# Tuning a minibinder against a Wenzhouxiangella thioredoxin family protein

The target is a thioredoxin family protein from Wenzhouxiangella, possibly just one domain of it. The binder is a 63-residue helical miniprotein.

Target sequence: MLRKKFPLILILVALTWSCASASDEPEPLDTMTMHVFMSETCPHCRAQKPFLASLDASNPELEILHLEVMTTREHHELLRNMAGLHGVQPGSVPMIFFGGRVWTGDSRQIRREIADHVEDCLNGGCPL

Starting binder: QNEMMEKMRLQMGQAKNLEDLKKRVEELLKEFDKYSPEEKKKNAEHYKLFMEFYEVLKKELAQ

The two are predicted to dock like this:
């Protein structure tokens, strides 16, 4: 057993210092990814960009991936699979997946819901 | 409400990025491989969906 030879104290100290030392390694920030499926020809997608840029700037722990679905087959396949896993049909763009939730379209209410869920996920855990 | 789908939604809500999600999906698939034949039959469509998702994730990450 290792408990008398340093390792138990080092394991407990290393566990607490691994939480702190995890920030010492050259690891990226602990981020959560938002998947934004969009099209360059979509006016609602274009209108949504300033909101998403503001959300990104305000939340350094958030990573926003913009996934163009008209020109990239793999992004369209990912959209279909993510929608299916959320129990929804792939709809028109923009379609946003984050923290176990999905939003289709753009509106004041949708933006408010997205911002609230981002805040919840990044500050205490994602309610489902 | 299906238990496999609920577990997958939990993993998607907790995953930090696509690599983390691929790992979580892989672990769920290993867990589901241990189901009884009756449970596997009940969940065959969901299992197929998760396998397809895993393949899509691998394709995305290979780029």

The site spans a helical stretch of the target from Glu74 to His86, strand residues including Thr33, His35 and Leu65, and the loop residues Thr31 and Leu128. All structures and outcomes here are computed predictions, plausible but untested by experiment.

Each step mutates the parent, meaning the best design so far. The first parent is the starting binder, which the model cannot place reliably on the target.

## 1. K59Y

The binder's Lys59, in helix 3, has no dependable contacts to begin with. Following K59Y, the target is predicted to be bound less well than by the parent. The placement stays uncertain, so contacts cannot explain the loss, and the mutation is dropped.

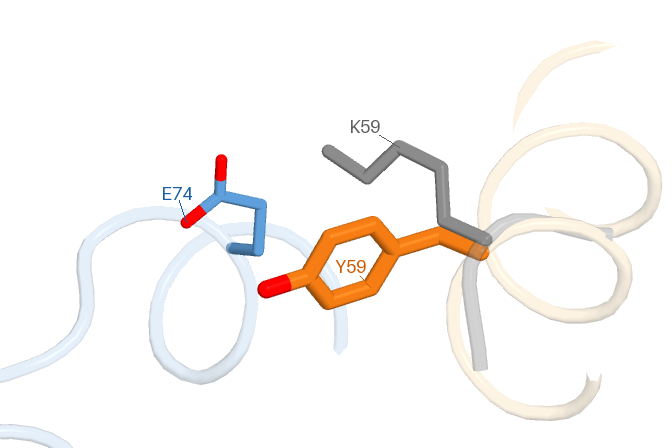
K59Y near the target's Glu74, with the old binder overlaid on the new pose: old side chain gray, new one orange, target residues blue. Each close-up shows one of several predicted models, with close polar atoms joined by dashes; the text counts only contacts that most of the models share.

## 2. M12W and V56R

Met12 in binder helix 1 and Val56 in helix 3 likewise have no known partners. With both mutations, the binder is expected to bind less readily. It still has no settled position, and neither the bulky tryptophan nor the new charge can be singled out. The parent stays.

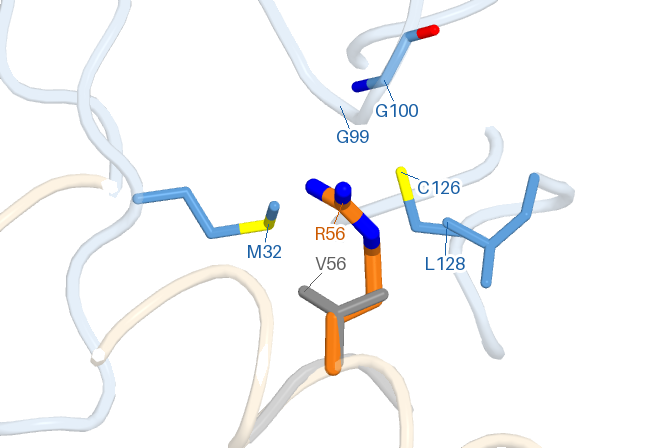
V56R with the target's Met32, Cys126 and Leu128, the old binder overlaid on the new pose.

## 3. M12Y and E52M

Binder Met12 now changes together with Glu52 in helix 3, neither having established contacts. The modelled outcome for engagement of the target is a loss. No trustworthy interface emerges to suggest why, and both mutations are discarded.

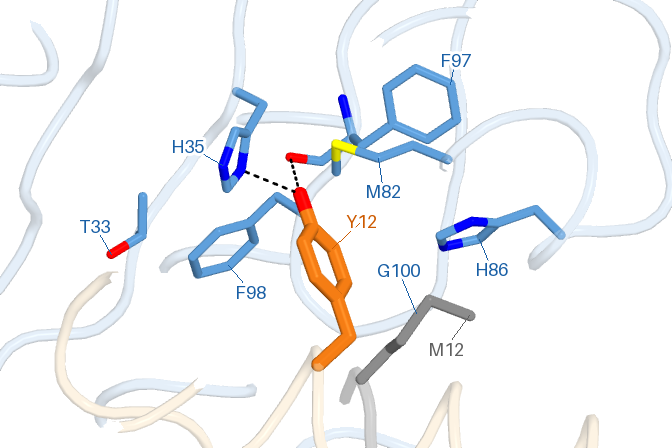
M12Y among the target's Thr33, His35, Met82 and His86.

## 4. L10F and N17A

Leu10 lies in binder helix 1 and Asn17 in the following loop, both without assignable partners. The predicted outcome of L10F with N17A is a loss of binding. The pair adds hydrophobic character, but the docking remains too doubtful to interpret, and the parent is unchanged.

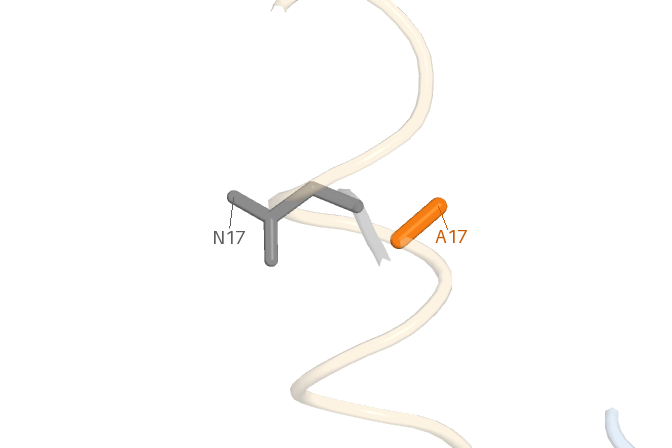
N17A, the old binder overlaid on the new pose, with no target residue close enough to draw.

## 5. F53I

The binder's Phe53 sits in helix 3, again with no reliable contacts. F53I leaves the design a stronger predicted binder, and it becomes the parent.

There is now a credible pose, with Ile53 resting against the target's Asn81 and Leu85. Isoleucine keeps the position hydrophobic but is more compact than phenylalanine, which probably lets helix 3 settle against the target's helix.

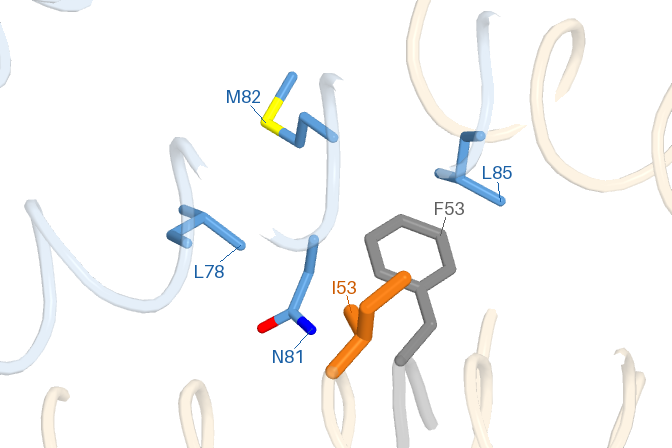
F53I beside the target's Leu78, Asn81, Met82 and Leu85.

## 6. L18K

Leu18, in binder helix 2, leans on the target's strand residue Leu65. Following L18K, the target is predicted to be bound far worse, and the mutation is rejected.

The model no longer finds a dependable pose. A likely reason is that a charged lysine makes a poor substitute in a leucine-to-leucine contact, though it could also unsettle the binder's own packing.

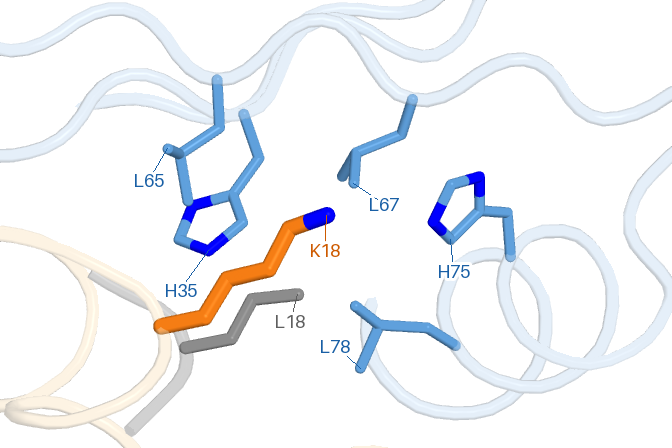
L18K with the target's His35, Leu65, Leu67 and Leu78.

## 7. I53Y and E60H

Binder Ile53 contacts the target's Asn81 and Leu85. Glu60, further along helix 3, hydrogen-bonds to the target's His75 and lies against Glu74, close to a charge like its own. With I53Y and E60H, the binder is expected to bind less readily, so the parent stays.

The placement turns uncertain. Histidine would remove the repulsion but may sacrifice the hydrogen bond, while tyrosine brings back a ring at 53. This step cannot separate those effects.

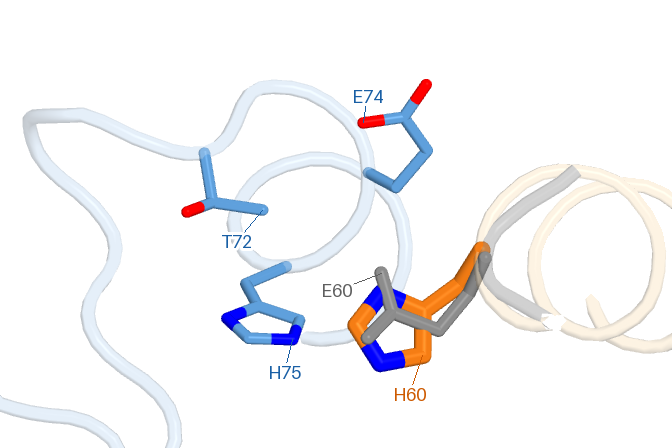
E60H near the target's Thr72, Glu74 and His75.

## 8. M12S and Q14T

In binder helix 1, Met12 nestles against the target's Met82, Leu85 and His86, while Gln14 grazes Thr31. The computed outcome for engagement is essentially no change, and the pair is not adopted.

Ser12 only brushes the target's Thr33, His35 and Met82, and Thr14 lightly meets Thr31 and Met32. Losing that much packing at no evident cost suggests that methionine contributes little here, unless Q14T compensates.

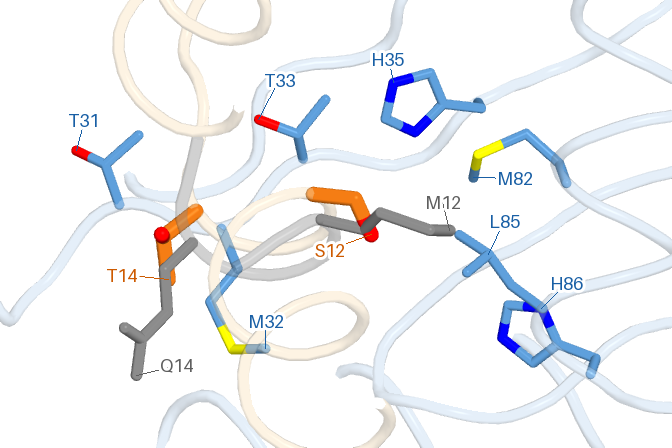
M12S and Q14T with the target's Thr31, Met32, Thr33, His35 and Met82.

## 9. L18F and L49V

Binder Leu18 touches the target's Leu65, and Leu49 in helix 3 lies against the target's Asn81 and Leu85. The predicted outcome of these two mutations is a loss of binding, and neither is kept.

The pose becomes unreliable. Both replacements are hydrophobic, so shape is the likelier problem: phenylalanine may crowd its spot, or the shorter valine may fall short of the target's helix.

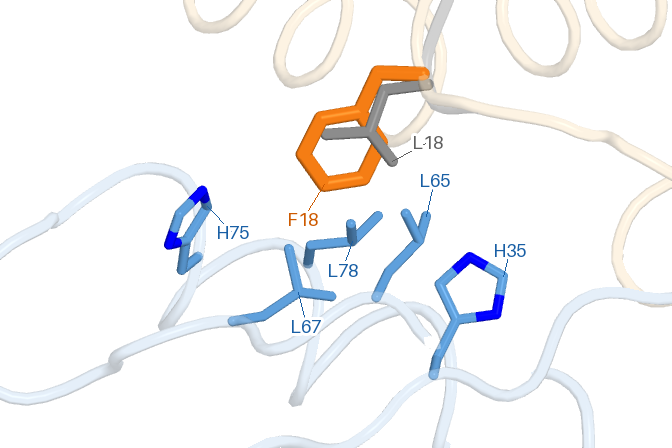
L18F near the target's His35, Leu65 and Leu67, the variant overlaid on the parent's pose.

## 10. L18Y and Q63H

Binder Leu18, on the target's Leu65, is replaced along with the terminal Gln63, which hydrogen-bonds to the target's Glu74. The pair leaves the design a much weaker predicted binder and is dropped.

No convincing pose survives. Either mutation could contribute, but lysine, phenylalanine and tyrosine at 18 have all accompanied losses, which hints that leucine's size and nonpolar character both matter.

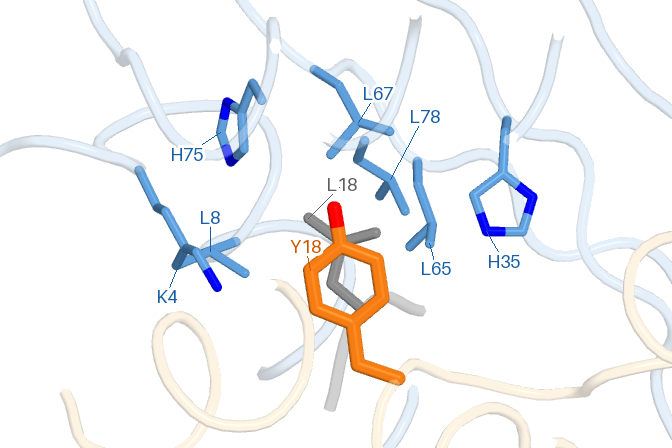
L18Y with the target's His35, Leu65, Leu67 and His75.

## 11. M12F and I53F

Binder Met12 contacts the target's Met82, Leu85 and His86, and Ile53 shares Leu85 while also touching Asn81. Following M12F and I53F, the target is predicted to be bound less well. The parent stays.

The docking is doubtful again. Since I53F undoes step 5, the reversal alone could account for this, and we learn little about Phe12.

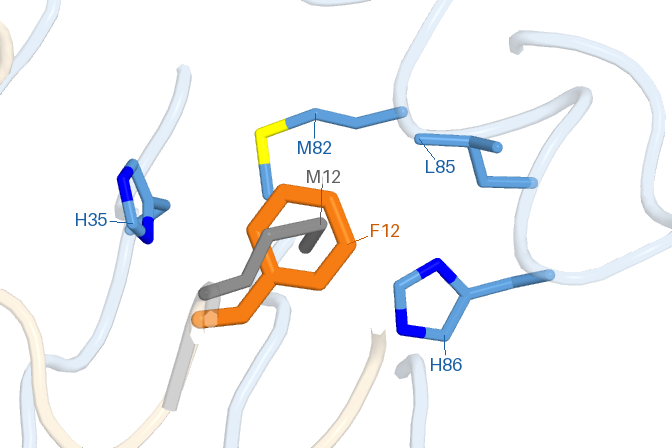
M12F among the target's His35, Met82, Leu85 and His86.

## 12. A15H

Ala15, in the binder's first loop, makes a backbone hydrogen bond to the target's Thr33. With A15H, the binder is expected to bind far less readily, and the mutation is discarded.

The model loses its grip on the pose. Histidine has the same backbone groups as alanine, but a backbone bond needs a close approach, and the ring probably does not fit.

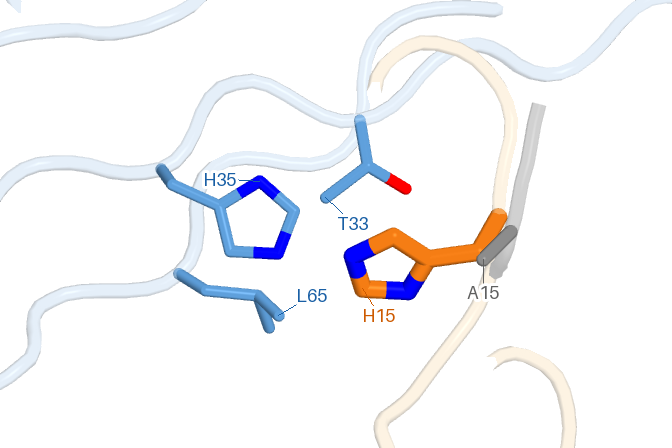
A15H near the target's Thr33, His35 and Leu65, the variant overlaid on the parent's pose.

## 13. I53Y

This time binder Ile53, against the target's Asn81 and Leu85, changes alone. The modelled outcome for engagement is a large loss, so isoleucine stays.

Tyr53 yields no reliable placement, showing that it can spoil the prediction without E60H. Together with the phenylalanine results, this suggests too little room for an aromatic ring between the helices.

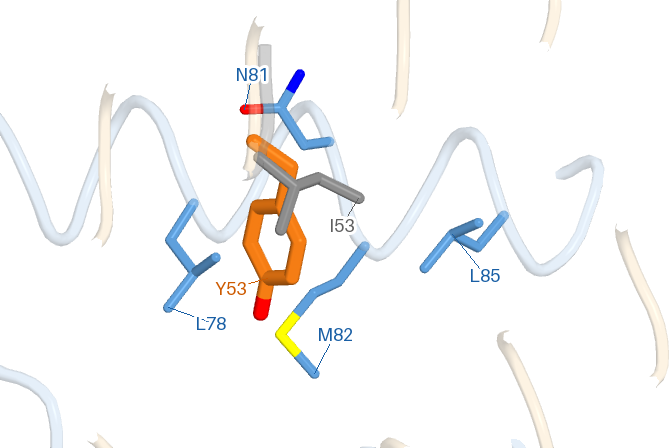
I53Y with the target's Leu78, Asn81, Met82 and Leu85, the variant overlaid on the parent's pose.

## 14. E6Q and Q63H

Glu6 in binder helix 1 skims the target's Leu128, and binder Gln63 hydrogen-bonds to the target's Glu74. The predicted outcome of E6Q with Q63H is a gain in binding, and both carry forward.

Gln6 has no consistent target contact and His63 only grazes Glu74, so the contacts do not explain the gain, and neither mutation can claim it alone. Q63H is evidently tolerable here, which points further toward L18Y as the trouble in step 10.

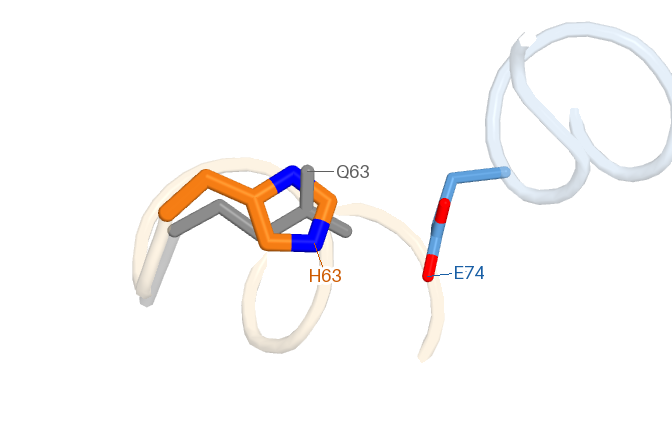
Q63H beside the target's Glu74.

## 15. K59N

Binder Lys59 now rests against the target's Glu74. K59N leaves the design an about equally good predicted binder, and the parent keeps its lysine.

Asn59 touches the same glutamate. A positive charge looks attractive next to an acid, but it seems to add little here, perhaps because water screens the interaction.

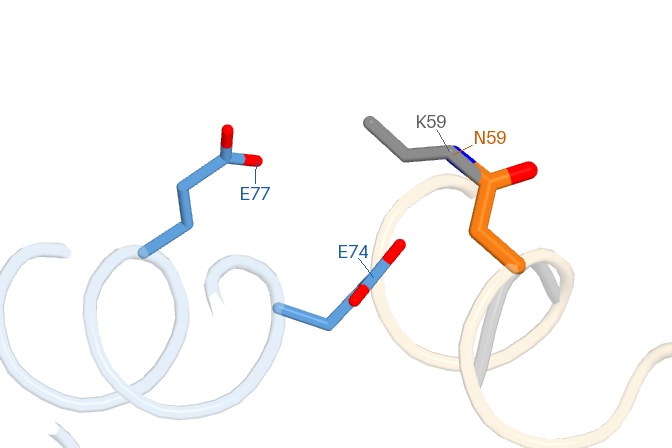
K59N near the target's Glu74 and Glu77.

## 16. L10Y and M12F

In binder helix 1, Leu10 contacts the target's Leu128, and Met12 now touches the target's Met82 and His86. Following L10Y and M12F, the target is predicted to be bound far better, and both are kept.

Tyr10 stays on Leu128, while Phe12 lies against the target's His35, Leu78, Met82 and Leu85. Binder Arg9 gains contact with Leu85 and Leu128, and binder Glu60 no longer has its charge close to Glu74.

Phe12 plausibly fills this largely hydrophobic hollow better than methionine, though the credit belongs to the pair. The earlier designs with rings at 12 all had Phe53 and different partner mutations, which may explain why they fared otherwise.

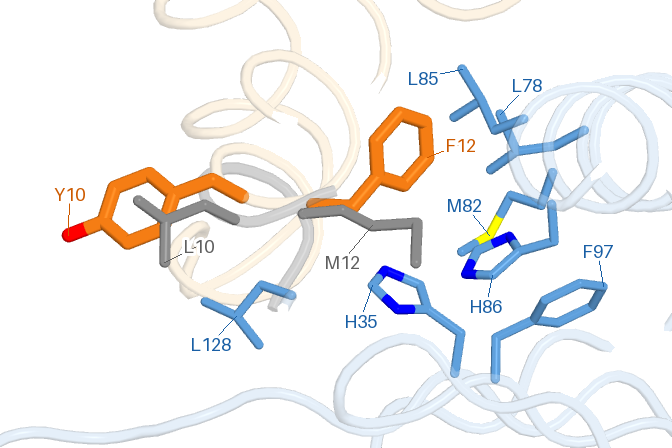
M12F and L10Y with the target's His35, Leu78, Met82, Leu85 and Leu128.

## The resulting design

The best design overall comes from step 16 and carries E6Q, L10Y, M12F, F53I and Q63H. It is predicted to bind far better than the start, with a confidently modelled interface.

Final binder: QNEMMQKMRYQFGQAKNLEDLKKRVEELLKEFDKYSPEEKKKNAEHYKLFMEIYEVLKKELAH

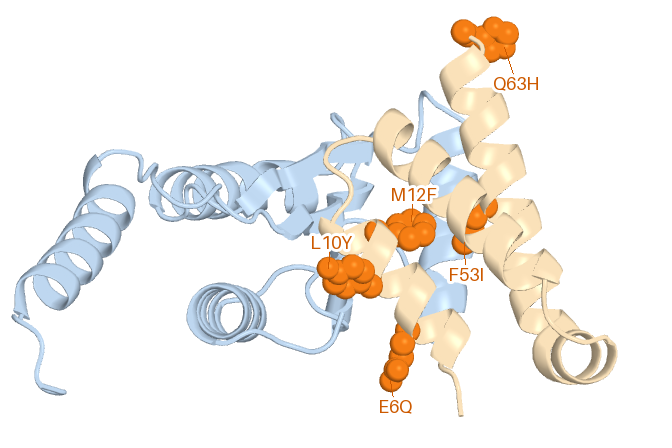
The whole final complex, target pale blue and binder pale orange, with side chains that differ from the start as orange spheres.

## What this target wants

The predictions favor hydrophobic coverage of the target's Leu78, Met82 and Leu85. Binder helix 1 supplies Met5, Met8 and Phe12, and helix 3 supplies Leu49, Phe50, Ile53, Val56 and Leu57. Position 53 does best with a compact aliphatic side chain, while Phe12 and Tyr10, the latter on the target's Leu128, are favored as a pair in that background.

Hydrogen bonds frame this patch. Binder Gly13 and Ala15 use their backbones to reach the target's Thr33, Arg9 bonds to the backbone of Leu85 and Leu128, and Glu60 bonds to His75. Binder position 59 accepts either lysine or asparagine.

The predictions argue for keeping binder position 15 small and retaining Leu18, even though it is not among the final target contacts. They disfavor bulk at 15, lysine or an aromatic ring at 18, and phenylalanine or tyrosine at 53.